Q: What is the target?

A: It is uS15, a protein of the small ribosomal subunit, from Ureaplasma urealyticum serovar 10. The site is an almost entirely helical surface mixing hydrophobic, polar and charged side chains. All structures and outcomes here are computed predictions, not assay results.

Q: The target sequence is MAVSKQQKHDLTVKFGGSASNTGKTEVQVAILSAEIDSLTTHMIENKKDKASKRGLYKKVAQRKKLLSYLQRVDIERYRALIKELNLRG

The binder, a nanobody numbered sequentially along its chain, starts as QVQLVESGGGSVQAGGSLRLSCAASGRTSDIKAMAWFRQAPGKERENVAVIKLVLLTTYYAESVKGRFTISRDNAKNTVYLQMNSLKPEDTAVYYCAASERATISGGLYIDPDYWGQGTQVTVSS

This is the structural model for those sequences.
């Protein structure tokens, strides 16, 4: 299932502290992570869908870019986000 | 130690709506997913909807997609199941469940650690 408008709003509040903080790196990473989860679940159920596989790889690359940025500019925020999302990055 | 208390069950005519609530109390910070299950007479308990709490990702059984919505009130540790366009086959005891274990993926799957007592939903034709 795709990430809904309501889920994006709630993630922005949770990771950004307010609904308006949509540009915060942690918010963008959280939204991407939800999208990756949705696509991964879809791909487990539909292994022949190569377009969804490409979309998944794009989102993983986008998240990696944001995480690398966060790691460079604020290692403590990076570590907290990785722990919260249970990522190994 | 998590306690789950369901409310909102009852009787409704087909086509109607009900909203179930599940209030969680105790050490709720360790809960990673919550879900609704149901069990009709003579049938096995089945998973209806799951919310994974880190990313607020939701999953639904095919039989309820588009009719049921699981949601969460972060401030009250309460999860809801909004049930619209109810059918007689939705008649069941509905259970709230919670798990301290959840992957970010895995769809509808959940391995519950805690269960509520259940609330009856009856849909008459």
């Amino acid at each position: 299932m795709a990430v809904s408008k309501q889920q994006k709003h709630d993630l922005t509040v949770k990771f950004g502290g307010s609904a308006s903080n949509t540009g915060k790196t942690e918010v963008q990473v959280a939204i991407l992570s939800a999208e990756i989860d949705s696509l991964t679940t879809h791909m487990i159920e539909n292994k022949k869908d190569k377009a969804s596989k490409r979309g998944l790889y794009k989102k993983v690359a986008q998240r990696k870019k944001l995480l690398s940025y966060l790691q460079r500019v604020d290692i403590e925020r990076y570590r907290a986000l990785i722990k919260e999302l249970n990522l190994r990055g | 130690q998590v306690q789950l208390v369901e409310s909102g069950g009852g009787s409704v005519q087909a086509g109607g709506s009900l909203r179930l609530s599940c209030a969680a109390s105790g050490r709720t910070s360790d809960i990673k997913a919550m879900a609704w299950f149901r069990q009709a007479p003579g049938k096995e308990r089945e998973n209806v909807a799951v919310i994974k709490l880190v990313l607020l990702t939701t999953y639904y059984a095919e039989s309820v997609k588009g009719r049921f919505t699981i949601s969460r009130d972060n401030a009250k540790n309460t999860v809801y199941l909004q049930m619209n366009s109810l059918k007689p086959e939705d008649t069941a005891v509905y259970y709230c469940a919670a798990s301290e274990r959840a992957t970010i993926s895995g769809g509808l799957y959940i391995d519950p650690d805690y269960w509520g007592q259940g609330t009856q939903v009856t849909v008459s034709s």

How do they meet?

A: Through the binder's CDR2 loop. Leu55 nestles among target Phe15, Ala30, Ser33, Ala34 and Leu85. The backbone of binder residues 53 to 56 hydrogen-bonds to target Lys14 and Gln7, and the binder's Tyr59 to target Asp37. Each step is compared with the baseline, the best design so far.

Q: Would the nanobody bind better or worse after swapping Gly106 to Gln in CDR3?

A: Neither; the prediction is similar. Glycine only grazes target Asp37, while glutamine rests against target Ile44 to no evident benefit. The baseline stays.

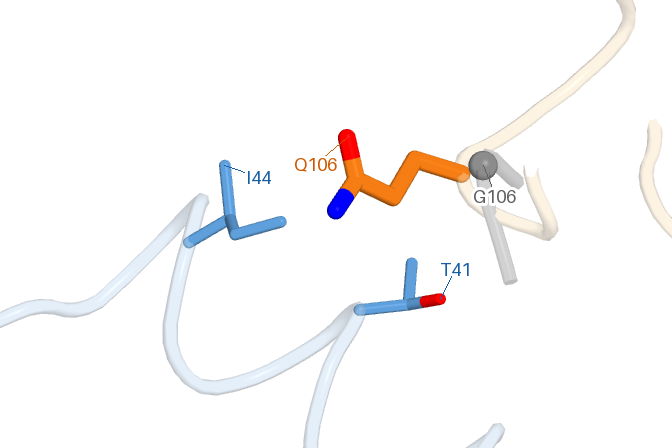
Gly106 to Gln near target Thr41 and Ile44, with the old side chain gray, the new one orange and target residues blue. These views use one predicted model apiece and draw its polar contacts as dashes; the text counts only contacts that most of the models share.

Q: Is binding lower or higher after Thr57 to Asn in CDR2?

A: Much higher, by prediction. Threonine merely brushes the target. Asparagine hydrogen-bonds to the backbone of target Ala34 and lies against Ala34 and Asp37, while the binder's Lys52 gains a salt bridge to Asp37. The short amide seems to anchor the loop on this helix. This becomes the baseline.

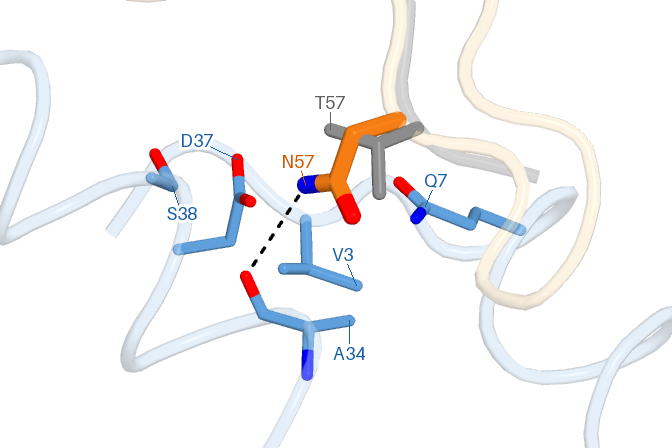
Thr57 to Asn, with target Gln7, Ala34 and Asp37.

Q: With Leu56 to Phe and Asn57 to Gly, would it hold more firmly?

A: No, far less firmly in the model. Phenylalanine keeps leucine's contacts with target Asp10 and Leu11 and trades Gln7 for Lys14. Glycine loses the bond to target Ala34, and the binder's Lys52 loses its bridge. The missing amide is a plausible cause, though the swaps are not separated.

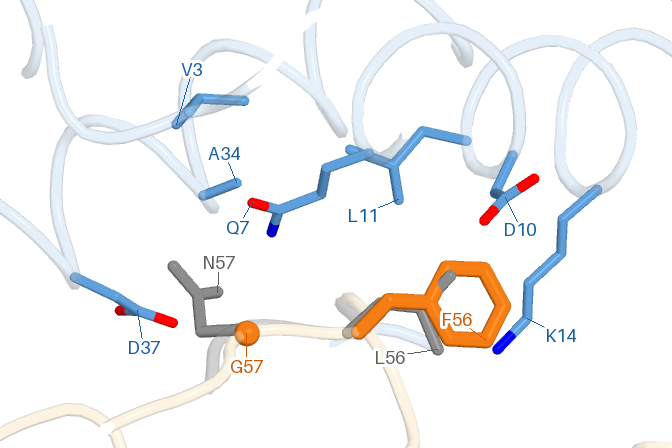
Leu56 to Phe and Asn57 to Gly, with target Asp10, Leu11, Lys14 and Ala34.

Q: Should Val54 to Thr and Gly106 to Gln go into affinity maturation?

A: Yes; together they boost predicted binding. Threonine keeps the backbone bond to target Lys14 but drops valine's contact with Glu84. Gln106 now hydrogen-bonds to target Asp37 and Thr41 and leans on Thr40, and the binder's Thr103 reaches target Asn86. Glutamine was neutral earlier, so it may need the new surroundings, but neither swap can take sole credit. Both join Asn57 in the baseline.

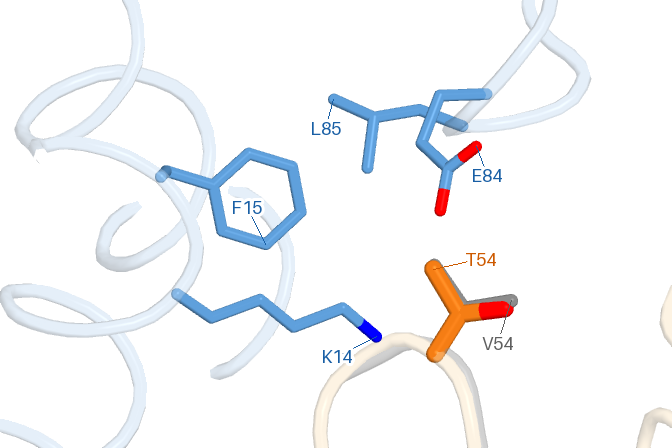
Val54 to Thr, with target Lys14, Glu84 and Leu85.

Q: Would binding be better or worse after Asn57 to Gln?

A: Far worse, the model suggests. The longer amide bonds to target Asp37 instead of the Ala34 backbone, and the binder's Lys52 loses its bridge. Reach apparently matters as much as chemistry.

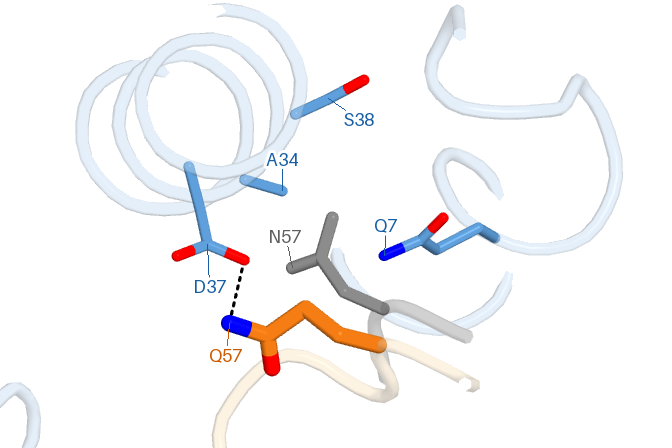
Asn57 to Gln, with target Ala34 and Asp37.

Q: Is affinity lower or higher after Gly107 to Leu in CDR3?

A: Predicted affinity is much lower. Glycine's backbone bond to target Thr41 gives way to leucine resting against Glu45, and the binder's Gln106 loses its bonds to Thr41 and the Asp37 backbone. Added bulk probably displaces the loop.

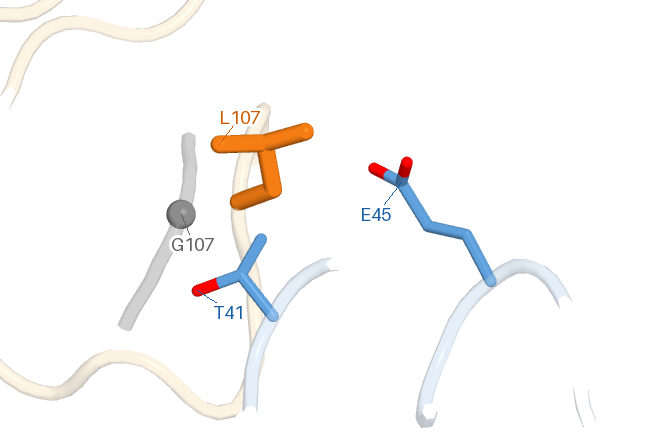
Gly107 to Leu, with target Thr41 and Glu45.

Q: Would Leu55 to Phe give a firmer hold?

A: No, the computed hold is far weaker. The ring keeps leucine's contacts and adds target Leu11, yet the binder's Gln106 loses bonds to target Thr41 and the Asp37 backbone. A larger group in this hydrophobic patch may shift the whole nanobody.

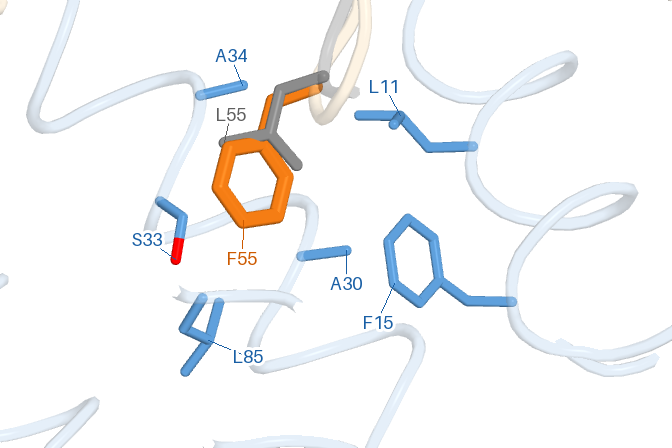
Leu55 to Phe, with target Leu11, Phe15, Ala30, Ala34 and Leu85.

Q: Do Leu55 to Val and Asn57 to Tyr belong in a maturation round?

A: No; they are expected to undermine binding badly. The swaps alter both the hydrophobic anchor and the amide that bonds to target Ala34. No reliable bound arrangement emerges, so there are no new contacts to interpret.

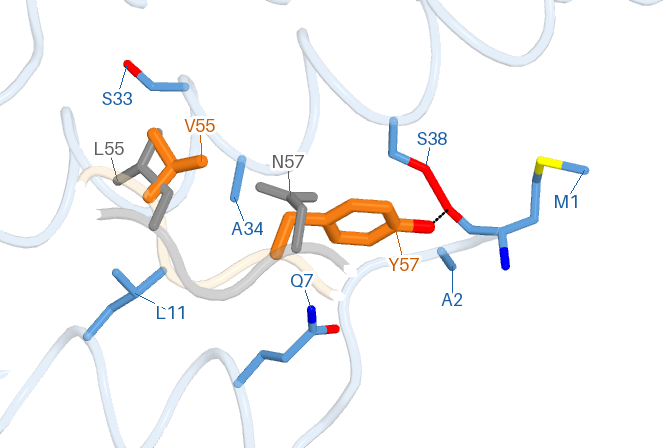
Leu55 to Val and Asn57 to Tyr, with target Gln7, Leu11, Ser33 and Ala34.

Q: Is it better or worse with Lys52 to His and Thr54 to Lys, both in CDR2?

A: Far worse, as modelled. Lys54 keeps the backbone bond to target Lys14 and adds one to the Leu85 backbone. But histidine, shorter than lysine and mostly uncharged, forms no bridge to target Asp37, and the binder's Tyr59 also loses its bond there. Those losses may outweigh the gain.

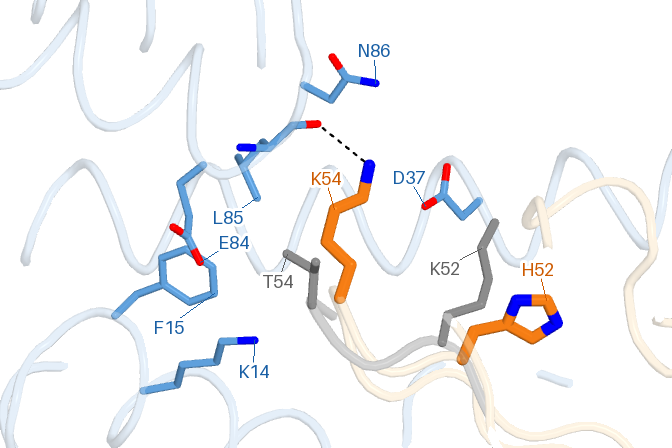
Lys52 to His and Thr54 to Lys, with target Lys14, Asp37 and Leu85.

Q: Does binding fall or rise on reverting Asn57 to Thr and Gln106 to Gly?

A: It is predicted to fall steeply. Threonine hardly reaches the target and glycine makes no lasting contact. Their predecessors' hydrogen bonds to target Ala34, Asp37 and Thr41 vanish, along with the bridge from the binder's Lys52.

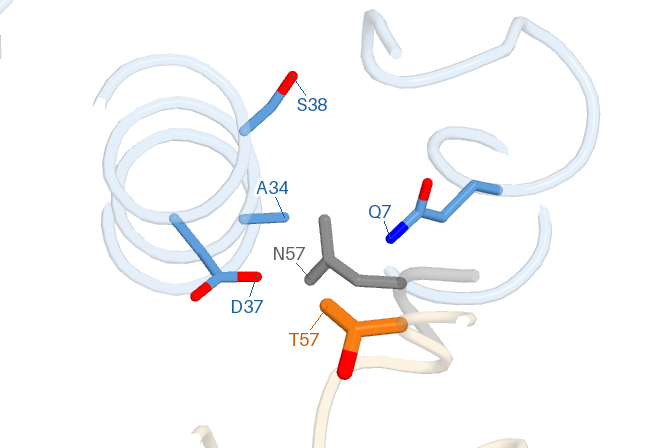
Asn57 to Thr, with target Gln7, Ala34 and Asp37.

Q: Would the nanobody grip more firmly with Lys52 to Arg?

A: No, less firmly in the prediction. Arginine keeps the positive charge but not the bridge to target Asp37. The binder's Ser105 bonds to Asp37, while its Gln106 loses its bond to target Thr41. Charge alone seems insufficient; the broader group may not fit.

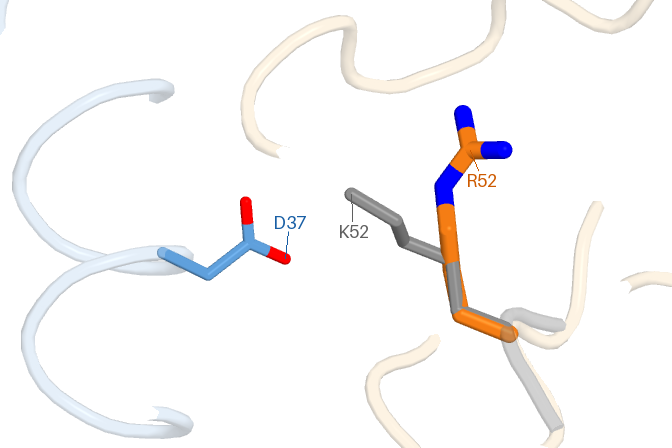
Lys52 to Arg, with target Asp37.

Q: Is Leu56 to Ala one to take into maturation?

A: No; modelled binding suffers greatly. Leucine lies against target Asp10, whereas alanine just skims Gln7, and the binder's Leu53 loses its backbone bond to target Lys14. Leucine's bulk may help seat the loop.

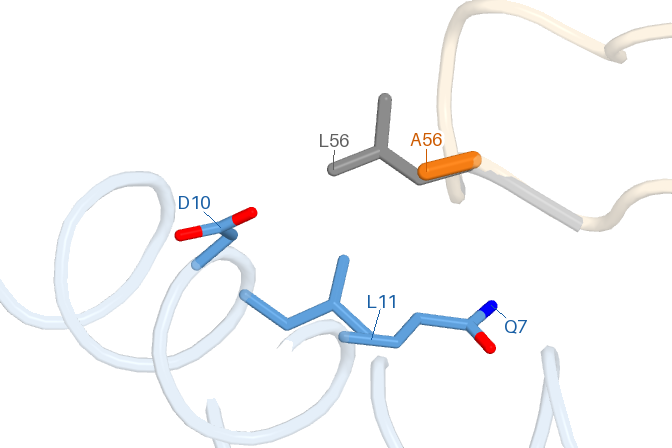
Leu56 to Ala, with target Gln7, Asp10 and Leu11.

Q: Would it bind better or worse after Leu56 to His and Tyr59 to Ser?

A: Far worse, according to the model. Leucine covers target Asp10, and tyrosine bonds to Asp37 while lying against Thr41. With both replaced, the nanobody finds no convincing placement, so the blame cannot be divided.

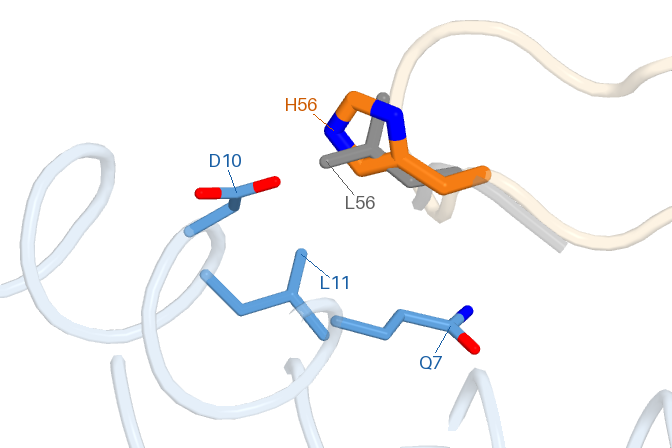
Leu56 to His, with target Gln7, Asp10 and Leu11.

Q: Is binding lower or higher with Thr54 to Val and Tyr59 to His?

A: It is computed to be much lower. Valine keeps the backbone bond to target Lys14 and touches Glu84, and histidine retains tyrosine's contacts. The binder's Lys65 even gains a bridge to target Glu45. Its Gln106 loses bonds to target Thr41 and the Asp37 backbone, but the contacts at the swapped positions do not explain the drop.

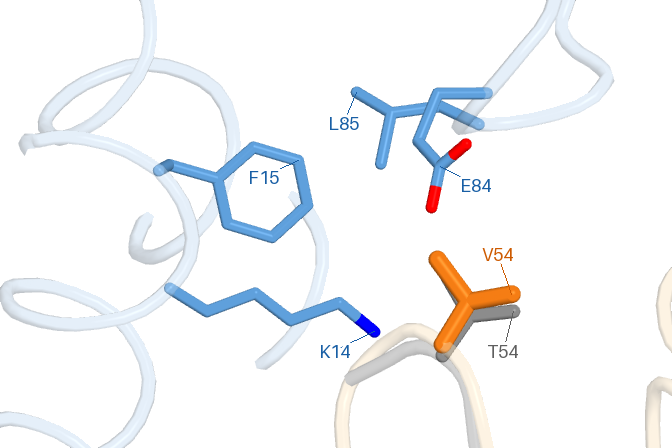
Thr54 to Val, with target Lys14, Glu84 and Leu85.

Q: Would Thr54 to Leu tighten the hold?

A: No, the predicted hold loosens. Leucine keeps the bond to target Lys14 and adds contacts with Glu84 and Leu85, but the binder's Leu55 loses Leu85 and its Thr103 loses target Asn86. The larger side chain may compete with its neighbor.

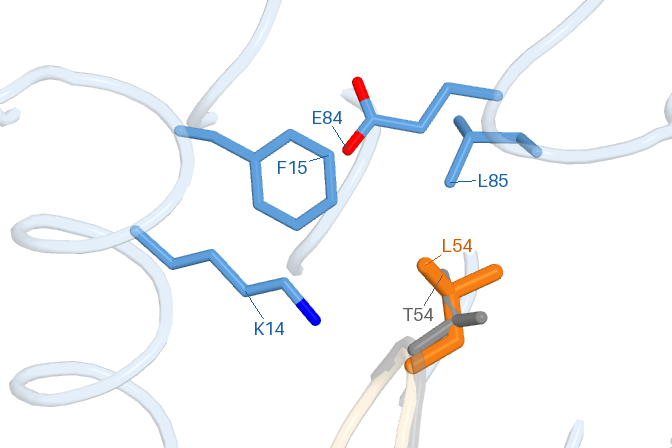
Thr54 to Leu, with target Lys14, Glu84 and Leu85.

Q: Should a maturation round include Lys52 to Val?

A: No; it sharply weakens predicted binding. Short, uncharged valine cannot bridge to target Asp37, and the binder's Leu55 slips off target Phe15. Like histidine and arginine here, it makes no stable contact.

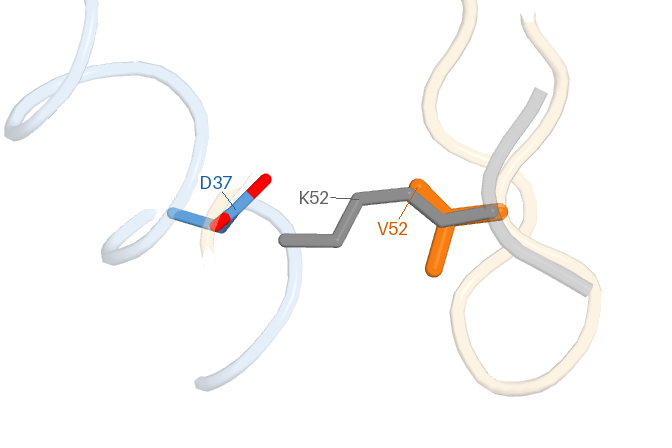
Lys52 to Val, with target Asp37.

Q: Is Asn57 to Tyr, on its own, better or worse?

A: Far worse in the model, with no dependable binding position. The ring probably cannot fit where asparagine meets target Ala34. This swap could therefore account for the earlier result with Leu55 to Val, leaving that valine's effect unknown.

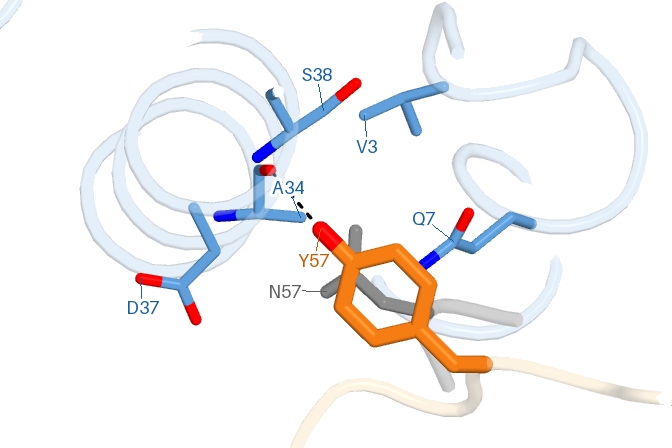
Asn57 to Tyr, with target Gln7, Ala34 and Asp37.

Q: Does Asn57 to Ser lower or raise affinity?

A: It lowers the expected affinity greatly. Serine is polar but seems too short to bond to the target's Ala34 backbone, and only brushes Gln7. The binder's Lys52 and Tyr59 both lose their links to target Asp37.

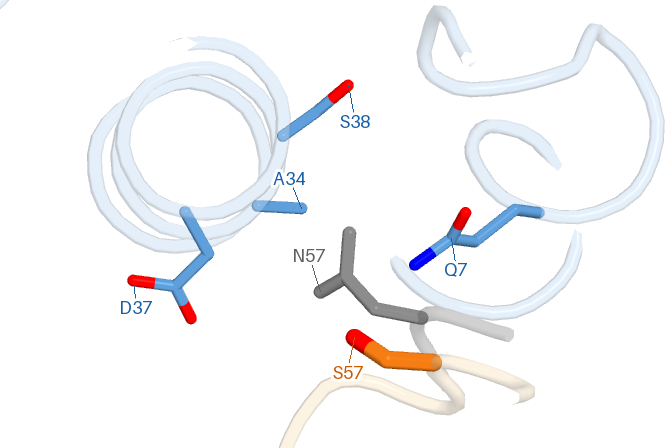
Asn57 to Ser, with target Gln7, Ala34 and Asp37.

Q: With Leu53 to Thr and Thr54 to Asp, would it hold more firmly?

A: No, far less firmly by prediction. Both positions keep their backbone bonds to target Lys14, and the only loss is between the binder's Thr103 and target Asn86. That hardly explains the drop. Aspartate might be repelled by target Glu84, but neither swap is isolated.

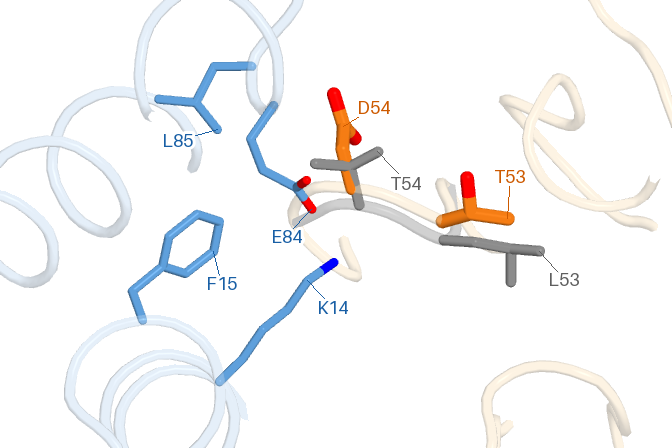
Leu53 to Thr and Thr54 to Asp, with target Lys14, Phe15 and Glu84.

Q: Which design comes out best overall?

A: The baseline carrying Val54 to Thr, Thr57 to Asn and Gly106 to Gln. It is predicted to bind far better than the start, with moderate confidence in the modelled interface.

Its sequence is QVQLVESGGGSVQAGGSLRLSCAASGRTSDIKAMAWFRQAPGKERENVAVIKLTLLNTYYAESVKGRFTISRDNAKNTVYLQMNSLKPEDTAVYYCAASERATISQGLYIDPDYWGQGTQVTVSS

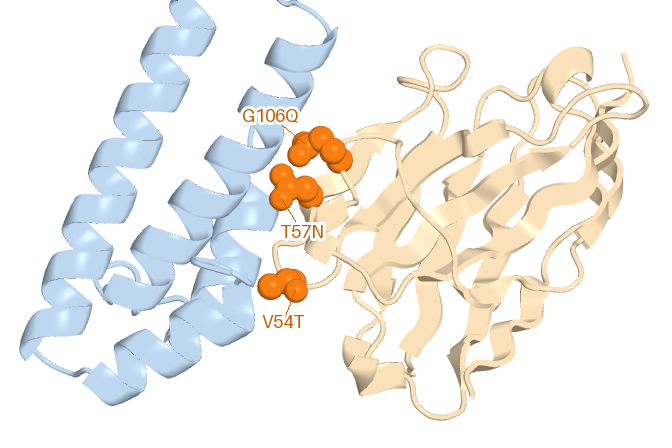
The whole final complex, target pale blue and binder pale orange, with side chains that differ from the start as orange spheres.

Q: What does this target want from a binder?

A: The predictions favor a polar network around target Asp37 beside a hydrophobic anchor. On the binder, Asn57 supplies an amide of suitable length for the target's Ala34 backbone, Lys52 bridges to Asp37, and Tyr59 bonds to it too. Gln106, in this setting, reaches target Asp37 and Thr41, with Gly107 letting the backbone approach Thr41.

For the anchor, they favor the binder's Leu55 among target Phe15, Ala30, Ala34 and Leu85, with Leu56 covering target Asp10. Binder positions 53 and 54 hold target Lys14 through their backbone, and the small, polar threonine fares best at 54, though the evidence comes mostly from paired swaps.

The models argue against replacing Asn57 or Lys52, even with close relatives, adding bulk at binder positions 54, 55 or 107, and trimming Leu56 to alanine. Extra contacts tend not to pay when the network around target Asp37 is disturbed.